# Fitting an antibody to a Cardinium transposase family protein

How can an antibody grip a surface that mixes oily side chains, charges of both signs and exposed backbone? Nonpolar groups need close packing, while polar groups need new partners to replace the water they lose. That is the problem posed by this site of helices and loops on a transposase family protein from the Cardinium endosymbiont of Tipula unca.

Target sequence: MALTYKKLSKYPHSLRRLVGIELSQLNAILTSLTPIWSKHLRNSYDRPGRYYKHDLGSMVSLLLIYYRSYTTQEFVGYLFDLDKSNVCRIIKKLEPLLASRF

Starting antibody Fv: VH: EVKLEESGGGLVQPGGSLKLSCAASGFTFRGFGESWVRQTPDKRLELVAATYLEGAITYYPDSVKGRFTISRDRAKNTLYLQMSSLKSEDTAMYYCTRDTMEALLFMGYWGQGTLVTVSA VL: DIVMTQSQKFMSTSVGDRVTVTCKASQNVNNFLAWYQQKPGQSPKGLIYSATNRASGVPDRFIGSGSGTDFTLTISNVQSGDLAEYFCQQYYRSPLTFGAGTKLELK

Modelled complex:
Amino acid sequence: MALTYKKLSKYPHSLRRLVGIELSQLNAILTSLTPIWSKHLRNSYDRPGRYYKHDLGSMVSLLLIYYRSYTTQEFVGYLFDLDKSNVCRIIKKLEPLLASRF
Amino acid sequence: EVKLEESGGGLVQPGGSLKLSCAASGFTFRGFGESWVRQTPDKRLELVAATYLEGAITYYPDSVKGRFTISRDRAKNTLYLQMSSLKSEDTAMYYCTRDTMEALLFMGYWGQGTLVTVSA
Amino acid sequence: DIVMTQSQKFMSTSVGDRVTVTCKASQNVNNFLAWYQQKPGQSPKGLIYSATNRASGVPDRFIGSGSGTDFTLTISNVQSGDLAEYFCQQYYRSPLTFGAGTKLELK
Repeated sequence: MALTYKKLSKYPHSLRRLVGIELSQLNAILTSLTPIWSKHLRNSYDRPGRYYKHDLGSMVSLLLIYYRSYTTQEFVGYLFDLDKSNVCRIIKKLEPLLASRF
Repeated sequence: EVKLEESGGGLVQPGGSLKLSCAASGFTFRGFGESWVRQTPDKRLELVAATYLEGAITYYPDSVKGRFTISRDRAKNTLYLQMSSLKSEDTAMYYCTRDTMEALLFMGYWGQGTLVTVSA
Repeated sequence: DIVMTQSQKFMSTSVGDRVTVTCKASQNVNNFLAWYQQKPGQSPKGLIYSATNRASGVPDRFIGSGSGTDFTLTISNVQSGDLAEYFCQQYYRSPLTFGAGTKLELK
């Protein structure tokens, strides 16, 4: 079964070890990003159902795991059931949103 | 063992330039953020440059924007701060910092600092 | 910018005492709060992250608490080696900002 935010959030200790922040911190980030992400989806021609197979929590988790480790985009894609090109697109899309929050 | 070592500080006249270096060793993880933090003579700490997400994003406060440039040589594992148009207000101890494996964005690693003095 | 306020610049204490350093954020930073220790002539050292978690190698007499806007660092059983300046810092939003510091001195 693919990793998701829902699965990770059931095990907060494991989530912290994988993403490098506590579940409460991840949730605070997601809360601040949700309105920005929702506005982005309304204002663009991106098709959320096709290009964003996973929820925002799962996509942020993927990005944090990638930057916390010396792994490849292909490997995190395997974990989240995404090919490398979709992982690359997710990272490029989320990086500026996360940076505006940091 | 993880180490950060700064170099390149010194005495410079106003309007001058310096390039600071921070050699990193012993890290076994990619890291989320690397930064330069200065401590002025009054002991206040100020972030003066940061790079996040392996260089995808850089940040500079208004006090140094356009005068300071952060960069990294990945092959040498060295972080740089190019400083230009230096002012007396830039006199400080300059530290490089990096986040820890335990906590992203927590400045858990600090170098020993390099002193920059800007005076006529 | 988020202003971090440490209202006490200096605090006097004795070895064995309990001391509490305070820090207030100008807006909610959740638990994205760190404490740093700086001994004379040394660089800052990471002490507490996520408001309450001790960094590796930090003794358990250092206790961080708080969330939102009001934070404390409590040092129980003060040792002579704890005489240092203590800075709080938020990492909730850019720019990452520090408090002005609180210097702990012996009576």

All structures and effects on binding described here are computed, not measured.

Antibody residues carry H: for the heavy chain or L: for the light chain, and target residues have no prefix. Numbering runs sequentially along each chain. Each round mutates the template, meaning the best design so far, and mutations are kept only when the round brings a predicted gain.

## Round 1: H:R30T and L:F32Y

What happens when an arginine in CDR-H1 becomes threonine and a phenylalanine in CDR-L1 becomes tyrosine?

Prediction: The pair is predicted to be harmful. In the template, H:R30 hydrogen-bonds to the backbone of Y66, S69 and T71 and lies against Y66, Y67, S69 and Y70. L:F32 rests on Q25 and I29. The variant cannot be placed reliably on the target, so its contacts are unknown, and this round cannot divide the blame.

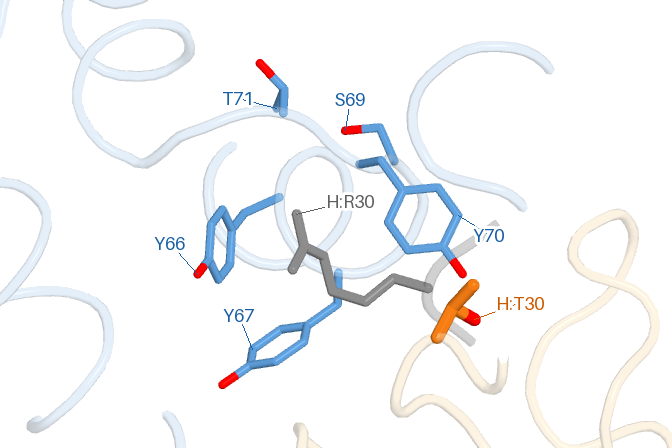
H:R30T is overlaid on the template's pose near Y66, S69 and T71, with the old side chain gray, the new one orange and target residues blue. Dashes in these pictures mark polar contacts in a single prediction; the description keeps to bonds found in a majority of the models.

## Round 2: H:R30I

How does isoleucine fare at the same CDR-H1 position?

Prediction: It brings a predicted loss. Isoleucine offers hydrocarbon surface, but its short, branched side chain cannot donate hydrogen bonds. Losing arginine's links to the target backbone is a likely cause, although the variant's binding mode is uncertain.

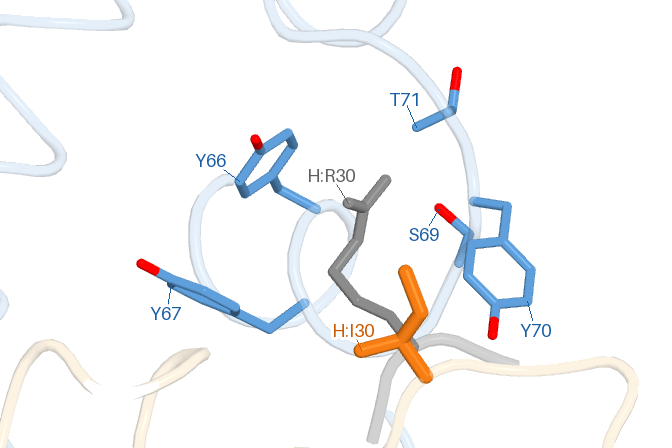
H:R30I is superimposed on the template's pose beside Y66, Y67, S69, Y70 and T71.

## Round 3: L:Y49H and L:S50Q

What follows from placing histidine in the light-chain framework and glutamine next door in CDR-L2?

Prediction: Together they are predicted to be harmful. L:Y49 hydrogen-bonds to R16, and L:S50 to Q25. Both replacements can also form hydrogen bonds, but histidine is shorter than tyrosine and glutamine longer than serine. Their reach may not suit these partners, though no dependable structure is available to check.

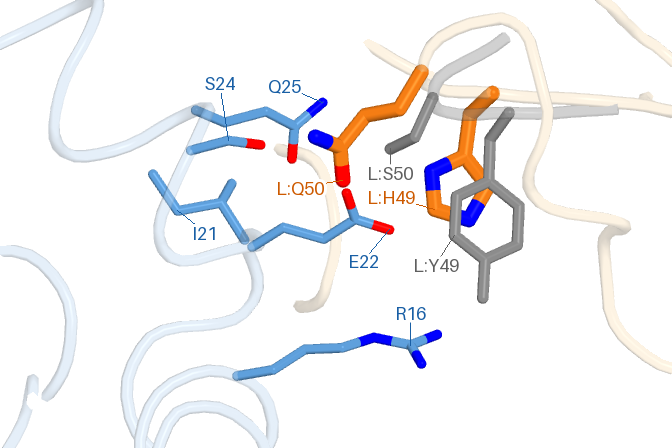
L:Y49H and L:S50Q are overlaid on the template's pose near R16, E22 and Q25.

## Round 4: L:F32Y

What does the CDR-L1 tyrosine from round 1 do alone?

Prediction: This mutation is a predicted loss by itself. The original ring sits against Q25 and I29, and tyrosine adds only a hydroxyl. That group may crowd the patch or be costly to bury, but the modelled complex is too uncertain to tell.

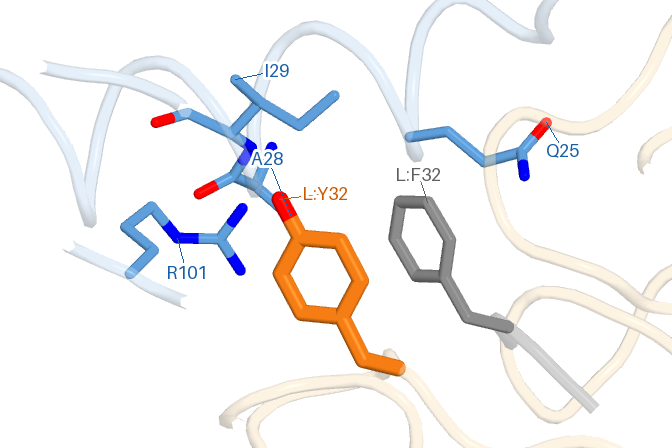
L:F32Y is shown with Q25, A28, I29 and R101.

## Round 5: H:R98T and L:F32Q

What if that CDR-L1 position takes glutamine while the base of CDR-H3 takes threonine?

Prediction: The combination is predicted to be harmful. H:R98 has no lasting contact with the target, though it could support its own loop. Glutamine replaces the ring of L:F32, which covers Q25 and I29, with a flexible amide. Either mutation could matter, and the variant has no trustworthy placement.

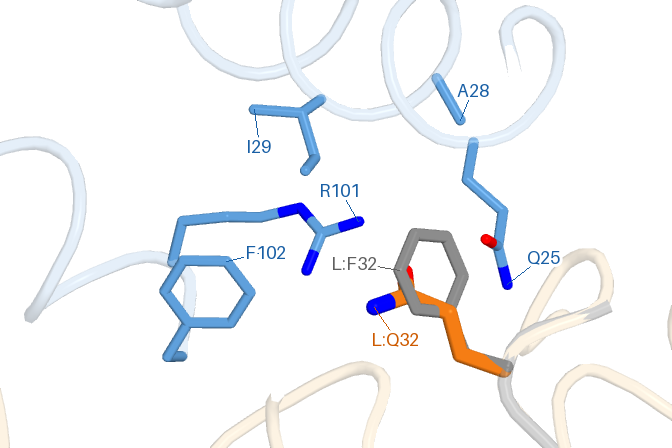
L:F32Q is superimposed on the template's pose near Q25, A28 and I29.

## Round 6: H:T28R and L:N31D

How does the design respond to a positive charge in CDR-H1 and a negative one in CDR-L1?

Prediction: The result is a predicted loss. H:T28 only grazes Y70, whereas L:N31 hydrogen-bonds to E22 and Q25. Aspartate lacks asparagine's donor group and could repel E22. This remains an inference, since the new contacts are unresolved and the arginine may contribute.

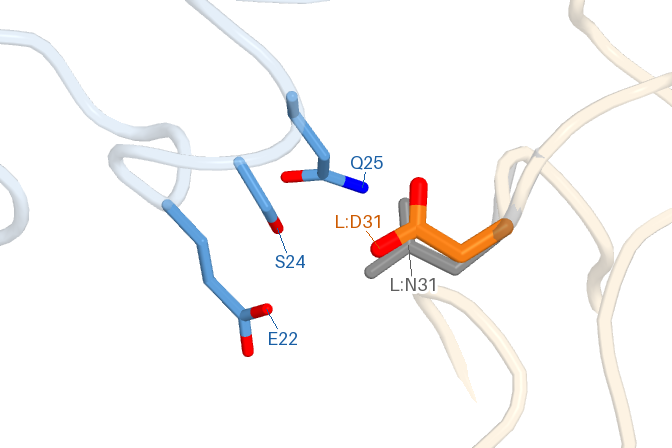
L:N31D is overlaid on the template's pose beside E22, S24 and Q25.

## Round 7: H:F29L

What is the effect of trading this CDR-H1 ring for leucine?

Prediction: The trade is predicted to be harmful. H:F29 hydrogen-bonds to Y70 through its backbone, which leucine also has, so that contact does not explain the result. The ring may help shape the loop, but no reliable complex emerges for comparison.

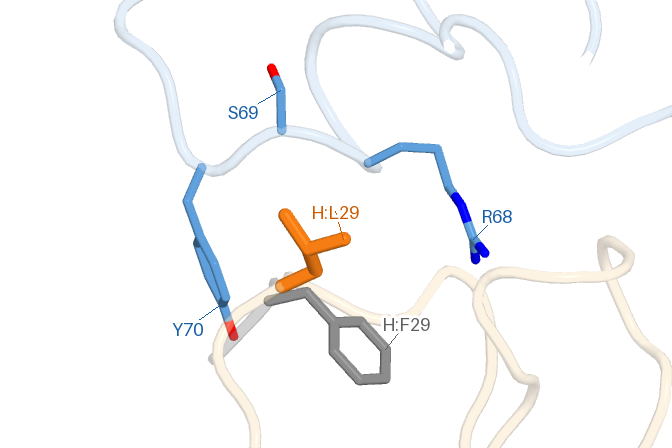
H:F29L appears with R68, S69 and Y70.

## Round 8: L:F32G

What happens when this CDR-L1 position has no side chain?

Prediction: Glycine gives a predicted loss. It removes the ring lying on Q25 and I29, may loosen the loop, and leaves the binding mode uncertain. Taken with the tyrosine and glutamine variants, this suggests that the patch prefers a bulky group without a polar tip.

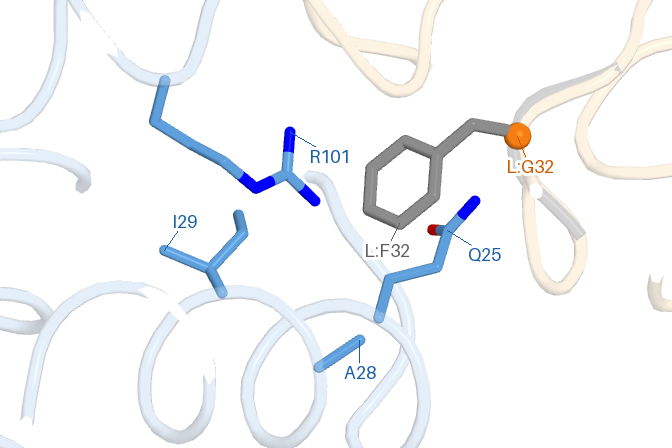
L:F32G is superimposed on the template's pose near Q25, A28, I29 and R101.

## Round 9: L:Y92A

What comes of trimming a CDR-L3 tyrosine to alanine?

Prediction: Trimming it is predicted to be harmful. L:Y92 only brushes R101 and the variant cannot be positioned with confidence, so the contacts offer little explanation. The ring might brace neighbouring antibody loops.

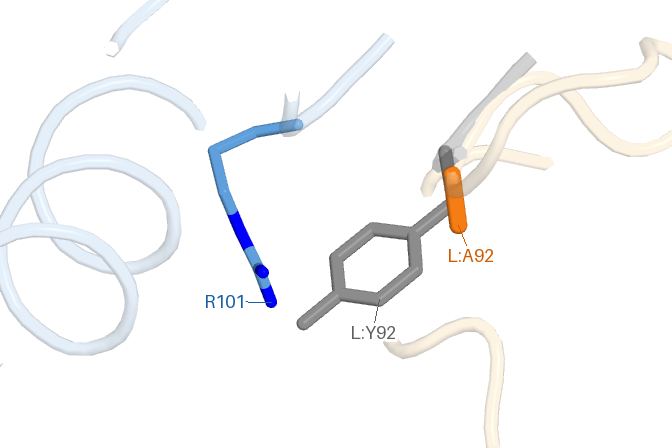
L:Y92A is shown beside R101.

## Round 10: H:R30Y

How does tyrosine compare with the arginine in CDR-H1?

Prediction: The swap is a predicted loss. Tyrosine is large and can donate a hydrogen bond, but its hydroxyl probably cannot reproduce arginine's network with the backbone of Y66, S69 and T71. Its own contacts are unresolved. The starting design is still the template.

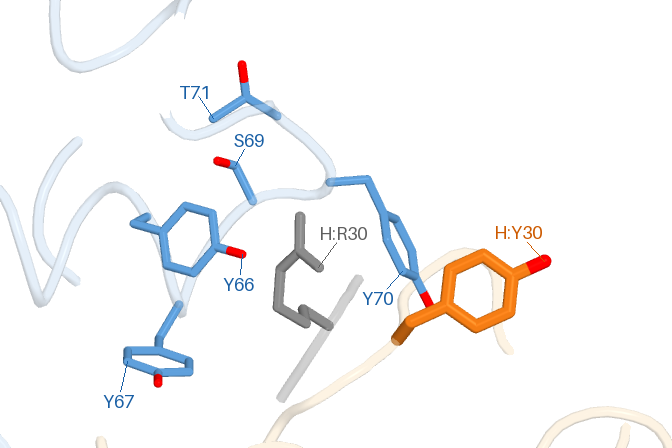
H:R30Y is overlaid on the template's pose beside Y66, Y67, S69, Y70 and T71.

## Round 11: H:A56K

What happens when an alanine in CDR-H2 becomes lysine?

Prediction: Lysine is predicted to be helpful. Alanine scarcely reaches E95, whereas lysine lies against it and forms a salt bridge. The longer chain and complementary charge probably turn a near miss into a useful contact. H:A56K joins the template.

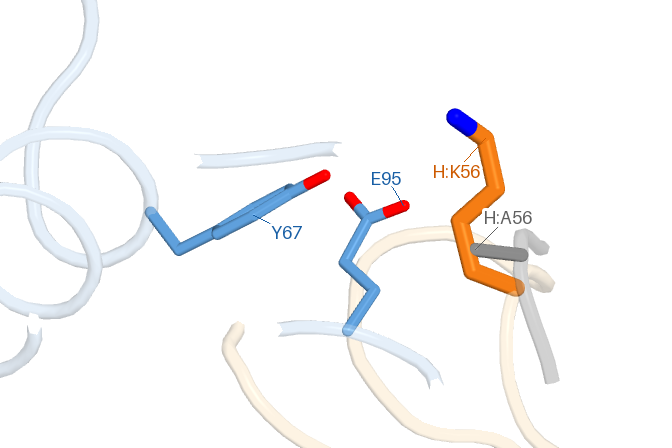
H:A56K is shown with Y67 and E95.

## Round 12: H:F29W and H:I57Y

What do tryptophan in CDR-H1 and tyrosine in CDR-H2 do together?

Prediction: They yield a predicted gain, and both are kept. H:I57 rests on A99, while H:Y57 spreads across E95, P96 and A99, as a broad ring can along a helix. H:W29 lies against R68 and S69, in place of the earlier backbone hydrogen bond to Y70.

Elsewhere, H:F32 picks up L98, H:R30 stops packing against S69, and L:N31 loses its hydrogen bond to E22. Wider aromatic coverage may outweigh those losses, but neither mutation can be credited alone.

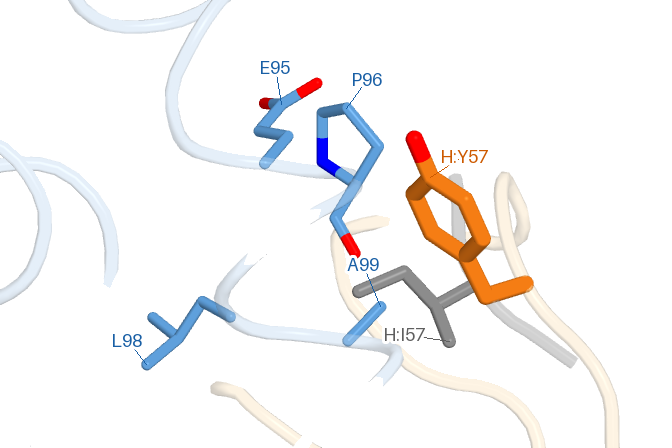
H:I57Y appears with E95, P96, L98 and A99.

## Round 13: H:F32L and L:T52S

How does the template respond to leucine in CDR-H1 and serine in CDR-L2?

Prediction: The pair is predicted to be helpful and is carried forward. H:F32 touches L64, L98 and F102, whereas H:L32 keeps L64 and meets Y67. Leucine may fit this hydrophobic patch more comfortably. Neither L:T52 nor L:S52 makes a persistent target contact, but an indirect contribution cannot be excluded.

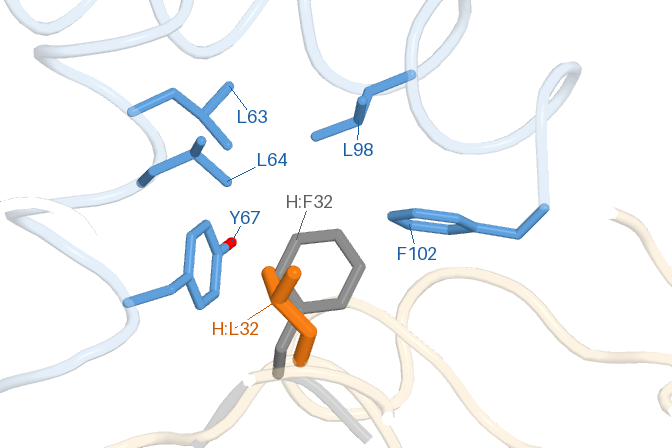
H:F32L is shown among L63, L64, Y67, L98 and F102.

## Round 14: H:G33L

What if the next residue in CDR-H1 goes from glycine to leucine?

Prediction: This is a predicted gain, so H:G33L enters the template. Neither residue holds a contact with the target. Elsewhere, H:K56 gains a hydrogen bond to Y67, and L:R93 sits close to the similarly charged R101, as it does in the starting design. The benefit seems indirect, perhaps through a stiffer loop or better packing within the antibody.

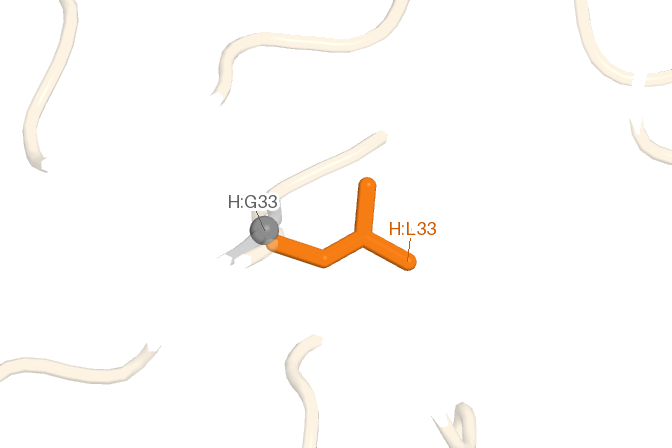
H:G33L is shown with no target residue near enough to draw.

## Round 15: H:R30Y and L:Y92L

On the current template, what do tyrosine in CDR-H1 and leucine in CDR-L3 do?

Prediction: They are predicted to be harmful and are dropped. H:R30 by now adds a further hydrogen bond to Y66 and main-chain pairing with Y67 and S69 to its original bonds. H:Y30 merely skims Y67, R68 and Y70.

The backbone bond from H:G31 to Y67 also disappears, along with the packing of H:W29 on S69 and H:K56 on E95, although H:Y57 gains a hydrogen bond to E95. L:L92 grazes R101 just as tyrosine does. Given round 10, removing the arginine is the likelier cause.

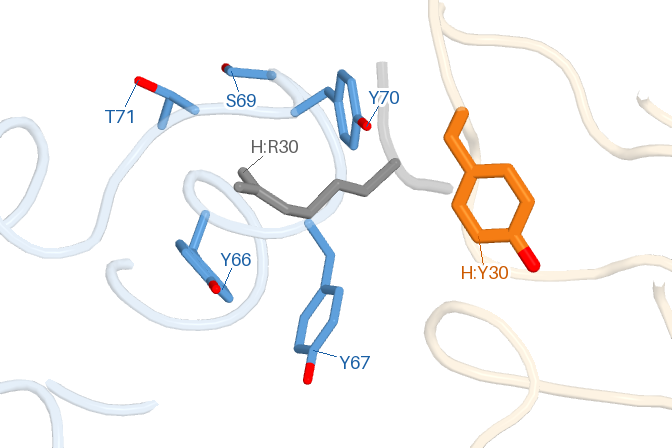
H:R30Y appears with Y66, Y67, S69, Y70 and T71.

## Round 16: H:K56G and L:R93N

What follows when positive residues in CDR-H2 and CDR-L3 both become neutral?

Prediction: A predicted loss follows, and the template stands. Glycine gives up lysine's salt bridge and packing with E95 and its hydrogen bond to Y67. L:N93 removes the like-charge pairing with R101 but only lightly touches R101 and F102. Any relief seems too small to offset losing the lysine, although the asparagine's separate effect is unknown.

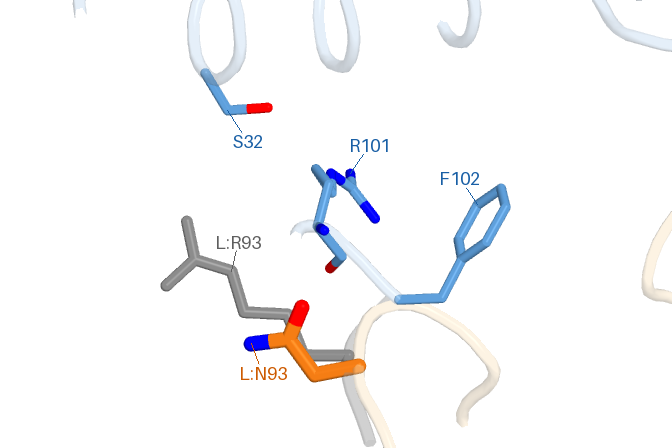
L:R93N is shown with S32, R101 and F102.

## Round 17: H:R30M and H:L104T

What is the effect of methionine in CDR-H1 combined with threonine in CDR-H3?

Prediction: The predicted loss is large, and neither mutation is kept. Methionine is long and flexible but has no side-chain donor, and H:M30 retains only packing against Y70. As in round 15, H:G31 loses its bond to Y67, and H:W29 and H:K56 lose packing on S69 and E95, respectively.

H:T104 keeps leucine's backbone bond and packing with G20, adds packing on I21, bonds to the V19 backbone, and exchanges packing on R68 for a hydrogen bond. H:L32 also meets R68, and H:Y57 bonds to E95. These additions apparently cannot replace the arginine's network, though threonine may carry its own cost.

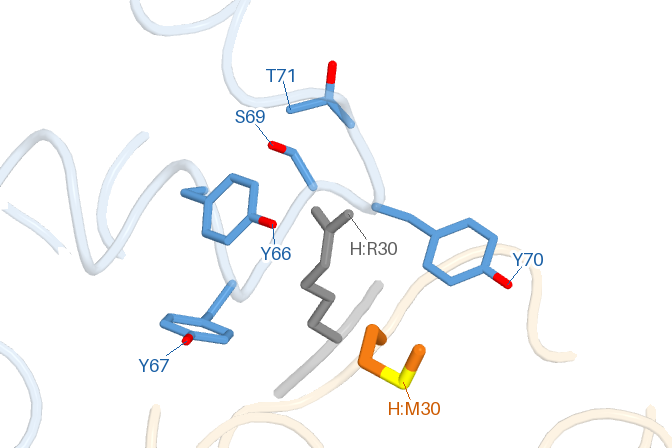
H:R30M appears beside Y66, Y67, S69, Y70 and T71.

## The resulting design

The best design is the template from round 14, a large predicted gain over the start with a confidently modelled interface. It carries H:F29W, H:F32L, H:G33L, H:A56K, H:I57Y and L:T52S.

Final sequence: VH: EVKLEESGGGLVQPGGSLKLSCAASGFTWRGLLESWVRQTPDKRLELVAATYLEGKYTYYPDSVKGRFTISRDRAKNTLYLQMSSLKSEDTAMYYCTRDTMEALLFMGYWGQGTLVTVSA VL: DIVMTQSQKFMSTSVGDRVTVTCKASQNVNNFLAWYQQKPGQSPKGLIYSASNRASGVPDRFIGSGSGTDFTLTISNVQSGDLAEYFCQQYYRSPLTFGAGTKLELK

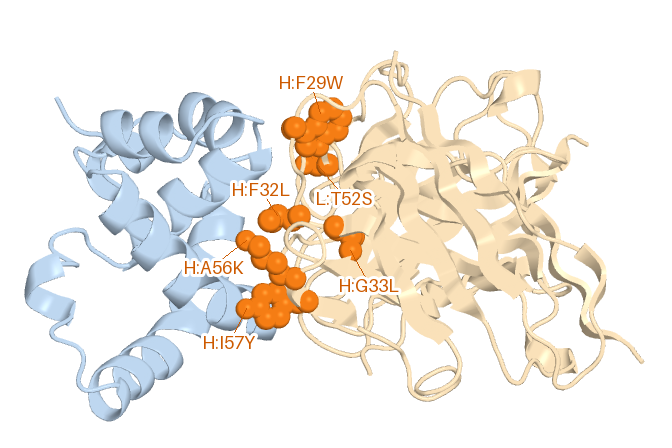
The whole final complex shows the target in pale blue and the antibody in pale orange, with side chains that differ from the start as orange spheres.

## What this target wants from a binder

The predictions most consistently favor arginine at H:30, where a long side chain rich in donors meets the backbone of Y66, S69 and T71. Around it they favor an aromatic residue at H:29 and leucine at H:32 and H:33, though H:L32 is tested only as part of a pair.

On the helix bearing E95, they favor a long, positive side chain at H:56. A broad ring at H:57 covers E95, P96 and A99, again with support only from a paired mutation. Against Q25 and I29, they favor phenylalanine at L:32, with the original hydrogen-bonding residues at L:31, L:49 and L:50 nearby. Backbone bonds from H:M101 to R68, H:L104 to G20 and L:S94 to F102 extend the modelled interface, as does packing by H:Y52 and H:L105 on F102.

The predictions argue against uncharged replacements for H:R30, a hydroxyl or a missing side chain at L:32, and, more tentatively, an acid beside E22. They also caution against trimming H:F29 or L:Y92, since a ring with little direct target contact may still matter to predicted binding.